# Mutations in a nanobody directed at bacterial hydroxymethylglutaryl-CoA reductase

The target was bacterial hydroxymethylglutaryl-CoA reductase, represented by this sequence: MVSIPPFLLRRLYVKGSLRRTDDGFEFQLRNQLGSGYARQMLPLKVNGKEVPLEQCSFSVDGQETPFTAVTPERPFTLALNRTTIVKVRGVPLEPGTHKVAMGFVVQGFGALSFDFTDVVS

The starting nanobody, numbered sequentially like the target, was: EVQLVESGGGLVQPGRSLTLSCAASGFTSSFVMMGWYRQAPGKQRELVAAIIGGVSGEADSVKGRFTISRDNAKNSIYLQMNSLRPEDTALYYCALVEYHITGDRARSEDYWGQGTQVTVSS

Here is the predicted structure of the unmutated complex.
């Protein structure tokens, strides 16, 4: 099993992109490491608390892919230089600092994870 | 054959700067990670800084003081080390990880330079 250092994986997160929405929150990823295929999503954690997969989705150019729809047979492409929005429903964030952890199983690499801390106004 | 040639080590006083250089040749994959590791006597080798694709980063222990950079035309990486401290004394290794993805499996090959000594002492 090969790996990538977490401090490089954290660079997927677009700093400053964490923001509240009507039903929860969202943030952006921009992949500048290398193209890959996520074949399974792991539950997001917000301040240490897991978020059910059913409440999370990717949005690219207005097209939404639920985390639950990401399978080995139907992987989600982590294309280079493409901005991907992660949307989370049913988890309101108070203003202030929050830690978000994200994990996924990438074809060939196995489980990869990182976290970031940012401010919501 | 992958070859890594480091240079730039030496003896310096605390608070001073050094720049390490590493030139790479002989790798065939377009997907590589290059980085700097260090090993002090009696300690485990630790990753200090790395670059892969279009991103780079430094370990928390040196962040703010060390900066990695790359010159793609020369297949070279550099480590700018500022505000050096005695605890930075170590043998610094250039490393290259060549990733090979075939079908549903990735594997990697690790390559190491001979190391360049950095000694920070008054």
């Amino acid at each position: 099993m090969v790996s990538i250092p977490p401090f490089l994986l954290r660079r997927l997160y677009v700093k400053g992109s964490l923001r509240r929405t009507d039903d929860g929150f969202e943030f952006q990823l921009r992949n500048q490491l290398g193209s890959g295929y996520a074949r399974q999503m792991l539950p997001l954690k917000v301040n240490g608390k897991e978020v059910p997969l059913e409440q999370c989705s990717f949005s690219v150019d207005g097209q939404e892919t639920p985390f639950t729809a990401v399978t080995p047979e139907r992987p989600f492409t982590l294309a280079l230089n493409r901005t991907t929005i992660v949307k989370v429903r049913g988890v309101p964030l108070e203003p202030g600092t929050h830690k978000v952890a994200m994990g996924f199983v990438v074809q060939g690499f196995g489980a990869l994870s990182f976290d970031f801390t940012d401010v919501v106004s | 054959e992958v070859q890594l040639v480091e240079s730039g080590g030496g003896l310096v006083q605390p608070g001073r700067s050094l720049t390490l250089s590493c030139a790479a040749s002989g790798f065939t994959s377009s997907f590589v990670m290059m980085g700097w590791y260090r090993q002090a006597p009696g300690k485990q080798r630790e990753l200090v800084a790395a670059i892969i694709g279009g991103v780079s980063g430094e370990a928390d222990s040196v962040k703010g003081r060390f900066t990695i950079s790359r010159d793609n035309a020369k297949n070279s990486i550099y480590l700018q080390m500022n505000s050096l401290r005695p605890e930075d004394t170590a043998l610094y290794y250039c490393a290259l990880v060549e990733y090979h993805i075939t079908g549903d499996r990735a594997r990697s090959e690790d390559y190491w330079g001979q190391g360049t000594q950095v000694t920070v002492s008054s």

All structures and binding effects were computed rather than measured.

## V55Q and I101Y

The predicted consequence of V55Q and I101Y for complex formation was a loss. In CDR2, Q55 kept valine's contacts with target R11, Q32 and L33 and added a hydrogen bond to Q32. In CDR3, Y101 reached beyond target F109 to S35, G36 and Y37. However, binder F31 left target F109, and binder Y99 lost its hold on target V2 and S3. These losses may have outweighed the additions, and the starting design remained the parent.

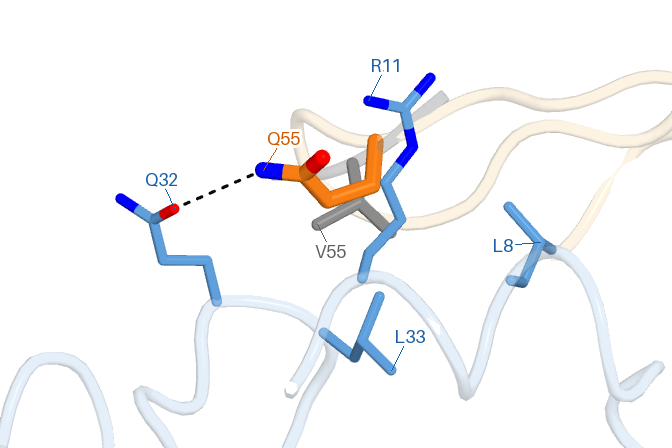
V55Q is shown beside target R11, Q32 and L33, with the old side chain gray, the new one orange and target residues blue. The close-ups each come from a single predicted structure, whose polar contacts are dashed; a bond that most other predictions lack is treated as absent in the text.

## F31G and S56T

The F31G/S56T mutant's predicted affinity was roughly maintained. Glycine removed the CDR1 ring that had rested on target F109, while binder T56 preserved serine's backbone hydrogen bond to target R11. Binder G54 lost its backbone bond to target Q32, and binder A59 gained contact with target F7, perhaps in partial compensation. Neither mutation was kept.

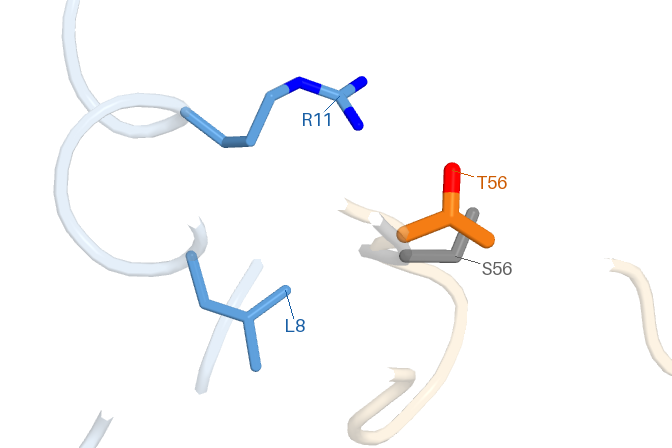
S56T is shown with target L8 and R11.

## A50L, I52F and D104H

After A50L, I52F and D104H, the interface was predicted to be far less stable. Binder L50 added target P5 to its contacts with F7 and L8, while F52 exchanged target L8 and L33 for I4. Binder position 104, previously peripheral, made no consistent contact. Binder L47 and F31 also lost target P5 and F109, respectively. Two enlarged CDR2 side chains may have crowded this hydrophobic surface, although neither was tested alone. The parent was retained.

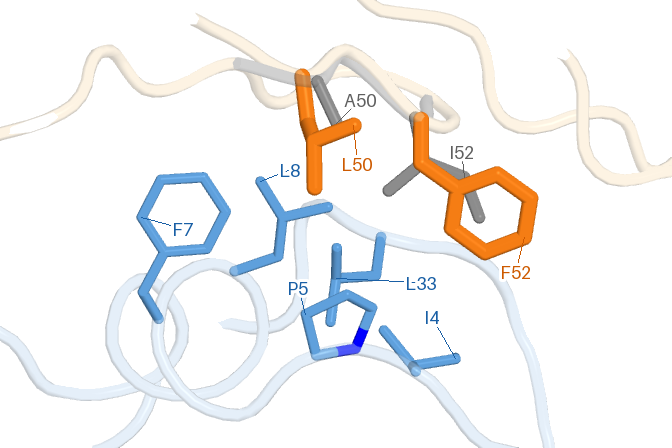
A50L and I52F are shown with target I4, P5, F7, L8 and L33.

## R105K

With R105K engineered into the binder, the target was expected to find it an essentially unchanged partner. Arginine and lysine both merely grazed target G108, so exchanging one positive side chain for another probably had little to disturb. The mutation was not carried forward.

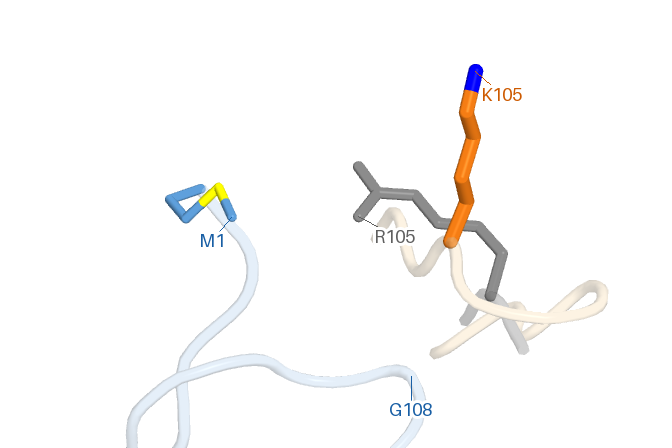
R105K is shown near target M1 and G108.

## G53V and Y99F

G53V and Y99F reduced predicted target engagement relative to the parent, which was retained. Lacking the tyrosine hydroxyl, binder F99 still lay against target F109 but lost the hydrogen bond to the S3 backbone and the contact with V2. Binder position 53 stayed marginal, while its neighbours I52 and G54 lost target L33 and Q32, respectively. Either the missing hydroxyl or a less flexible CDR2 could have been responsible.

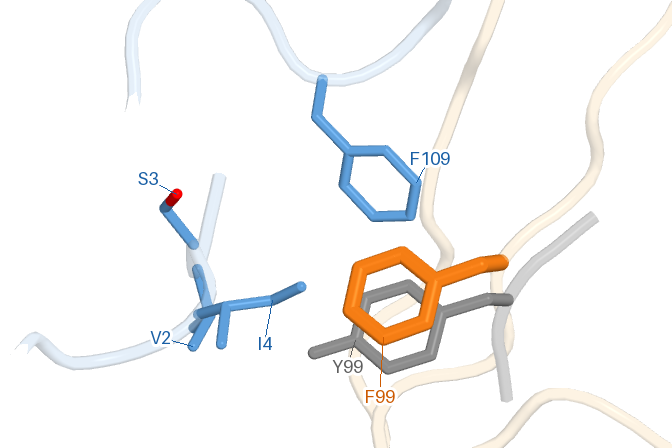
Y99F is shown with target V2, S3, I4 and F109.

## A59I

For predicted complex formation, A59I made no appreciable difference. Like alanine, isoleucine at this CDR2 position only brushed target F7, and binder A50 lost its own contact with that ring. The extra hydrophobic bulk apparently found nothing to fill, and alanine was kept.

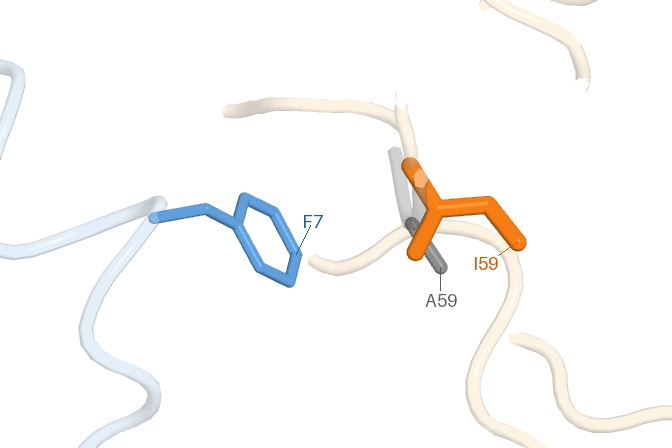
A59I is shown beside target F7.

## I52L and V55A

The I52L/V55A mutant's predicted affinity for the target increased. Binder L52 kept target L33 and exchanged L8 for I4, while the smaller A55 kept target R11 and L33 but gave up Q32. Removing two β-branched side chains may have let CDR2 settle more comfortably, though the contacts gave no clear explanation and the mutations were not separated. This mutant became the parent.

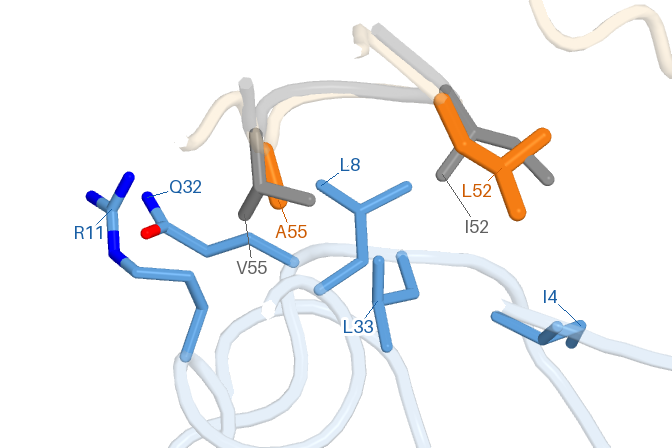
I52L and V55A are shown with target I4, L8, R11, Q32 and L33.

## D110Q

The interface after D110Q was modelled as more stable. Aspartate at this CDR3 position had made no lasting contact, whereas glutamine lay against target V2, as binder V97 now did. Binder Y99 shifted its packing from target V2 to M1, and its hydrogen bond from the backbone of S3 to that of V2. A longer, uncharged side chain plausibly suited the target's hydrophobic N-terminus better. D110Q was added to the parent.

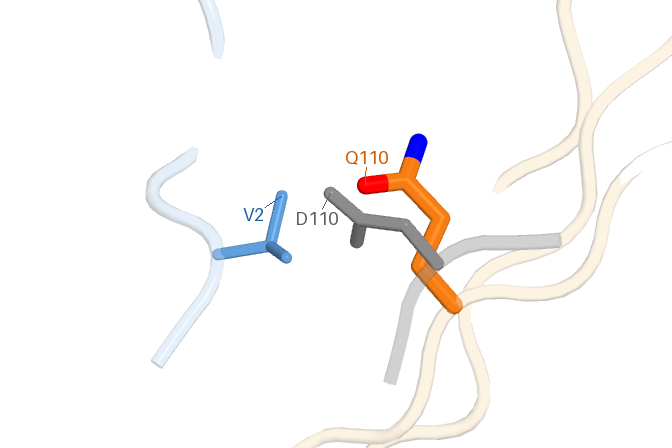
D110Q is shown beside target V2.

## Y99S

Introducing Y99S was predicted to make the nanobody a looser partner. Serine still touched target F109 but lost M1 and the hydrogen bond to the V2 backbone. New contacts elsewhere, including binder M33 with target I4, did not compensate. Tyrosine was kept, and this result, with the earlier mutant containing Y99F, suggested that it served by holding a hydroxyl at the end of a long aromatic side chain.

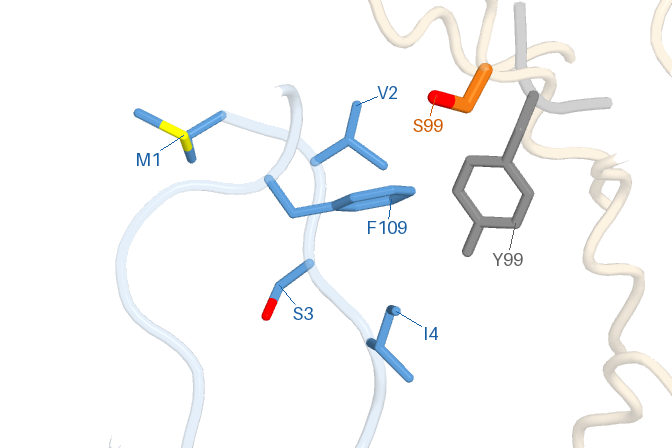
Y99S is shown with target M1, V2, S3, I4 and F109.

## L52A and S56W

With L52A and S56W, computed target engagement fell far below that of the parent. Binder L52 had packed against target I4 and L33, whereas alanine only skimmed the surface. Binder W56 leaned on target R11 but lacked the backbone hydrogen bond made with serine or threonine. Lost packing and lost bonding may both have contributed, and neither mutation was kept.

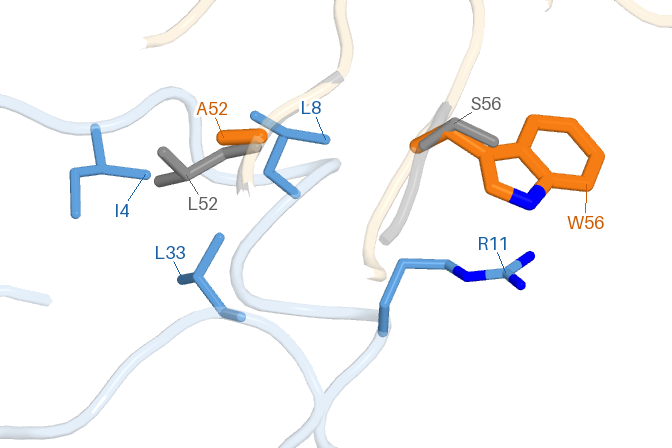
L52A and S56W are shown with target I4, L8, R11 and L33.

## I51V, G53S and V97K

Together, I51V, G53S and V97K brought a predicted loss in complex formation. Binder position 51 remained only just in reach of target L8, while S53 gained packing against target L33 and a hydrogen bond to its backbone. Binder K97 lost valine's contact with target V2, and binder Y99 reverted to its earlier arrangement. A charge beside the hydrophobic N-terminus may have cost more than serine added. The parent was unchanged.

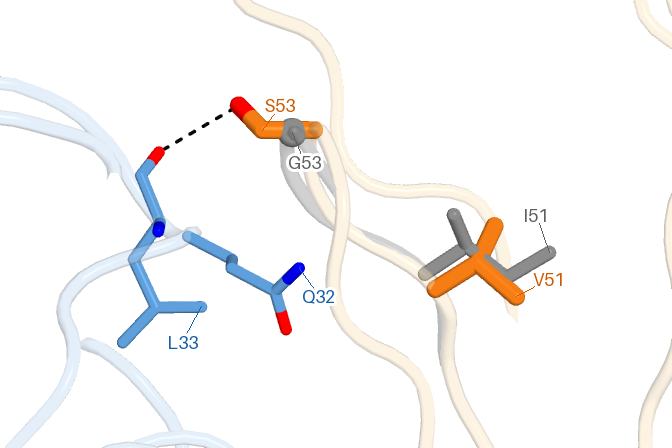
G53S and I51V are shown with target Q32 and L33.

## S108Y

The S108Y mutant's predicted affinity decreased. In CDR3, serine had touched target M1 and hydrogen-bonded to the V2 backbone. Tyrosine packed against V2 without that bond, while binder Y99 and Q110 lost target M1 and V2, respectively. A new salt bridge between binder D104 and target R39 did not offset this. The site appeared to suit a small polar residue, and serine was retained.

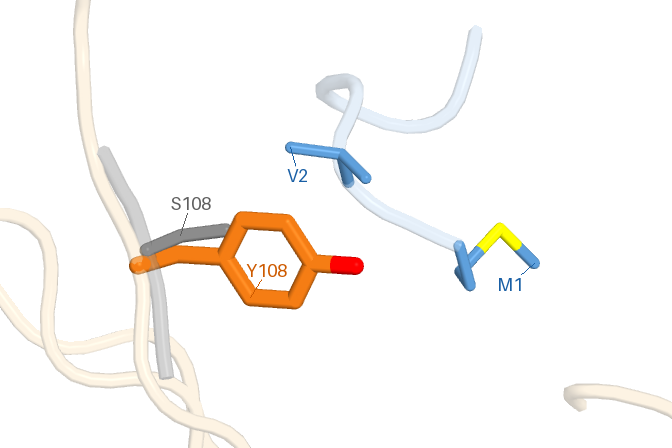
S108Y is shown with target M1 and V2.

## G53D and Q110M

After G53D and Q110M, the modelled interface was less stable. Binder M110 met target V2 as glutamine had, while D53, like glycine, made only glancing contact around target Q32 and L33. Binder F31 and L52 lost target G34 and L33, respectively. An unpaired charge in CDR2 may have been unfavorable, though its effect was not isolated. The pair was set aside.

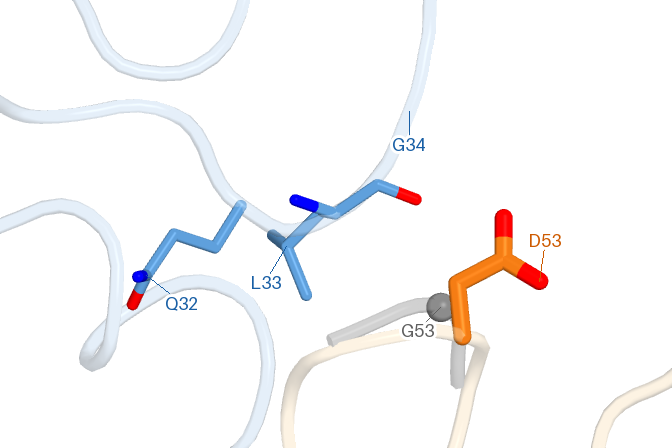
G53D is shown with target Q32, L33 and G34.

## G103K

With G103K, the nanobody was expected to be about as tight a partner as before. This CDR3 lysine preserved glycine's backbone hydrogen bond to target Q107 and reached Y37, and binder T102 and R105 added backbone bonds to Q107. Meanwhile, binder A55, A59 and D104 lost packing against target L33, F7 and Q107, respectively. Gains and losses apparently cancelled, and glycine stayed.

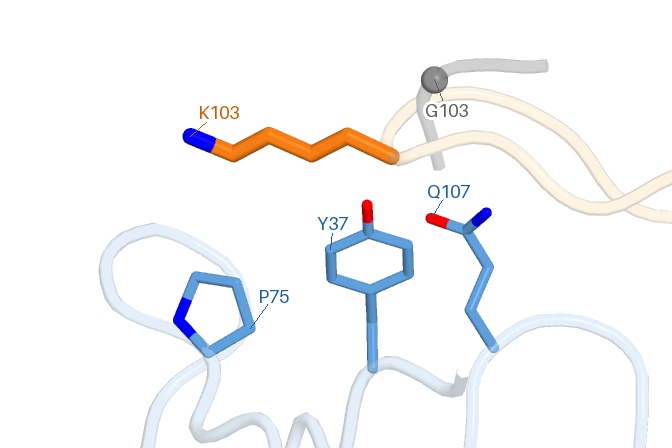
G103K is shown with target Y37, P75 and Q107, the parent overlaid on the mutant's pose.

## S29A, A106V and Q110M

S29A, A106V and Q110M improved predicted target engagement relative to the parent. In CDR3, V106 kept alanine's contacts with target M1 and G108 and added F109, while M110 stayed on target V2. CDR1 position 29 made no stable contact before or after, and binder L52 lost target L33. Fuller hydrophobic packing by valine was a plausible but unproven cause. Q110M had now appeared in both a predicted loss and a predicted gain, leaving its own effect uncertain. All three mutations were carried forward.

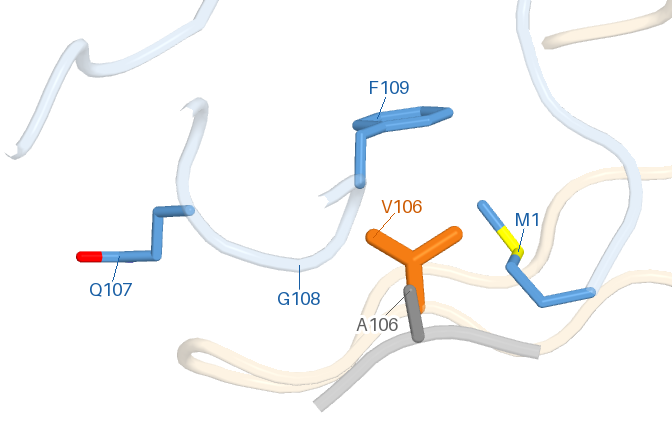
A106V is shown with target M1, Q107, G108 and F109.

## L52A and V106A

The predicted consequence of L52A and V106A for complex formation was a large loss. Binder A52 no longer reached target I4, and A106 exchanged target M1, G108 and F109 for Q107. The salt bridge from binder D60 to target R10 also disappeared, as did the bond from binder Y99 to the target V2 backbone. Trimming hydrophobic side chains in both loops probably loosened the whole fit. The parent was retained.

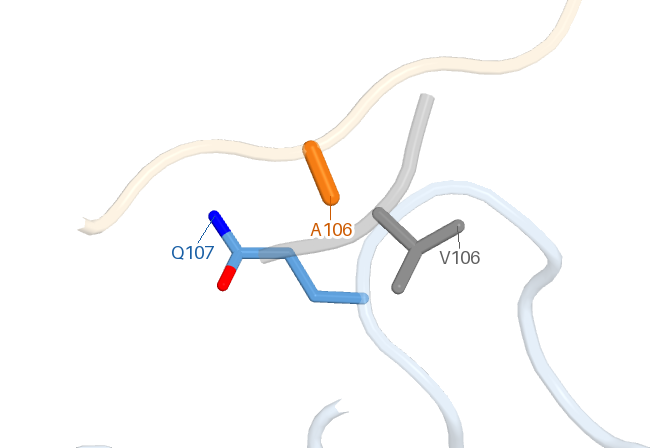
V106A is shown with target Q107, the parent overlaid on the mutant's pose.

## The resulting design and the target's preferences

The best design carried S29A, I52L, V55A, A106V and D110M, the last by way of glutamine. It was predicted to bind far better than the starting nanobody, and its interface was modelled with confidence.

Its sequence was: EVQLVESGGGLVQPGRSLTLSCAASGFTASFVMMGWYRQAPGKQRELVAAILGGASGEADSVKGRFTISRDNAKNSIYLQMNSLRPEDTALYYCALVEYHITGDRVRSEMYWGQGTQVTVSS

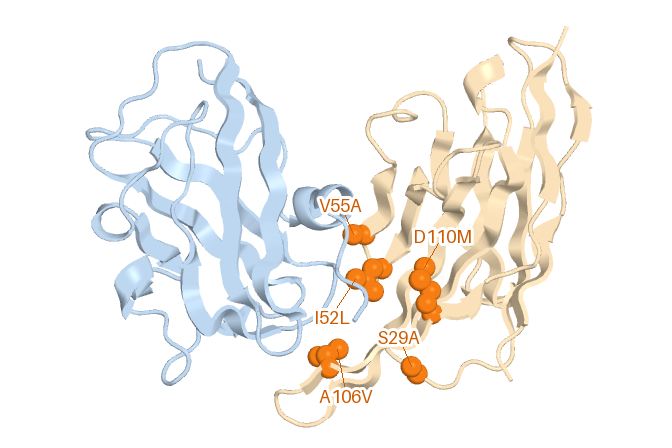
The final complex is shown with the target pale blue, the binder pale orange and the side chains that differ from the start as orange spheres.

The predictions favored a CDR3 fitted closely to the target's hydrophobic N-terminus and F109. On the binder, this meant tyrosine at 99 and serine at 108, both hydrogen-bonded to the target V2 backbone, with valines at 97 and 106 and a long, uncharged residue at 110.

In CDR2, they favored leucine at 52 against target I4, surrounded by the small binder residues A50, G53 and A55, with backbone bonds from G54 and S56 to target Q32 and R11. Most of these preferences were inferred from combined mutations. Binder M33 and L47 covered target P5, F7 and L8, and binder D60 paired with target R10, but these positions were never varied.

The predictions disfavored mutants that shrank binder position 52 to alanine, enlarged 50 and 52 together, replaced G53 or Y99, put a charge at 97, or placed a large aromatic residue at 56 or 108. Substitutions at binder positions 59, 103 and 105 made little difference, and added contacts often brought no predicted benefit when existing ones were lost.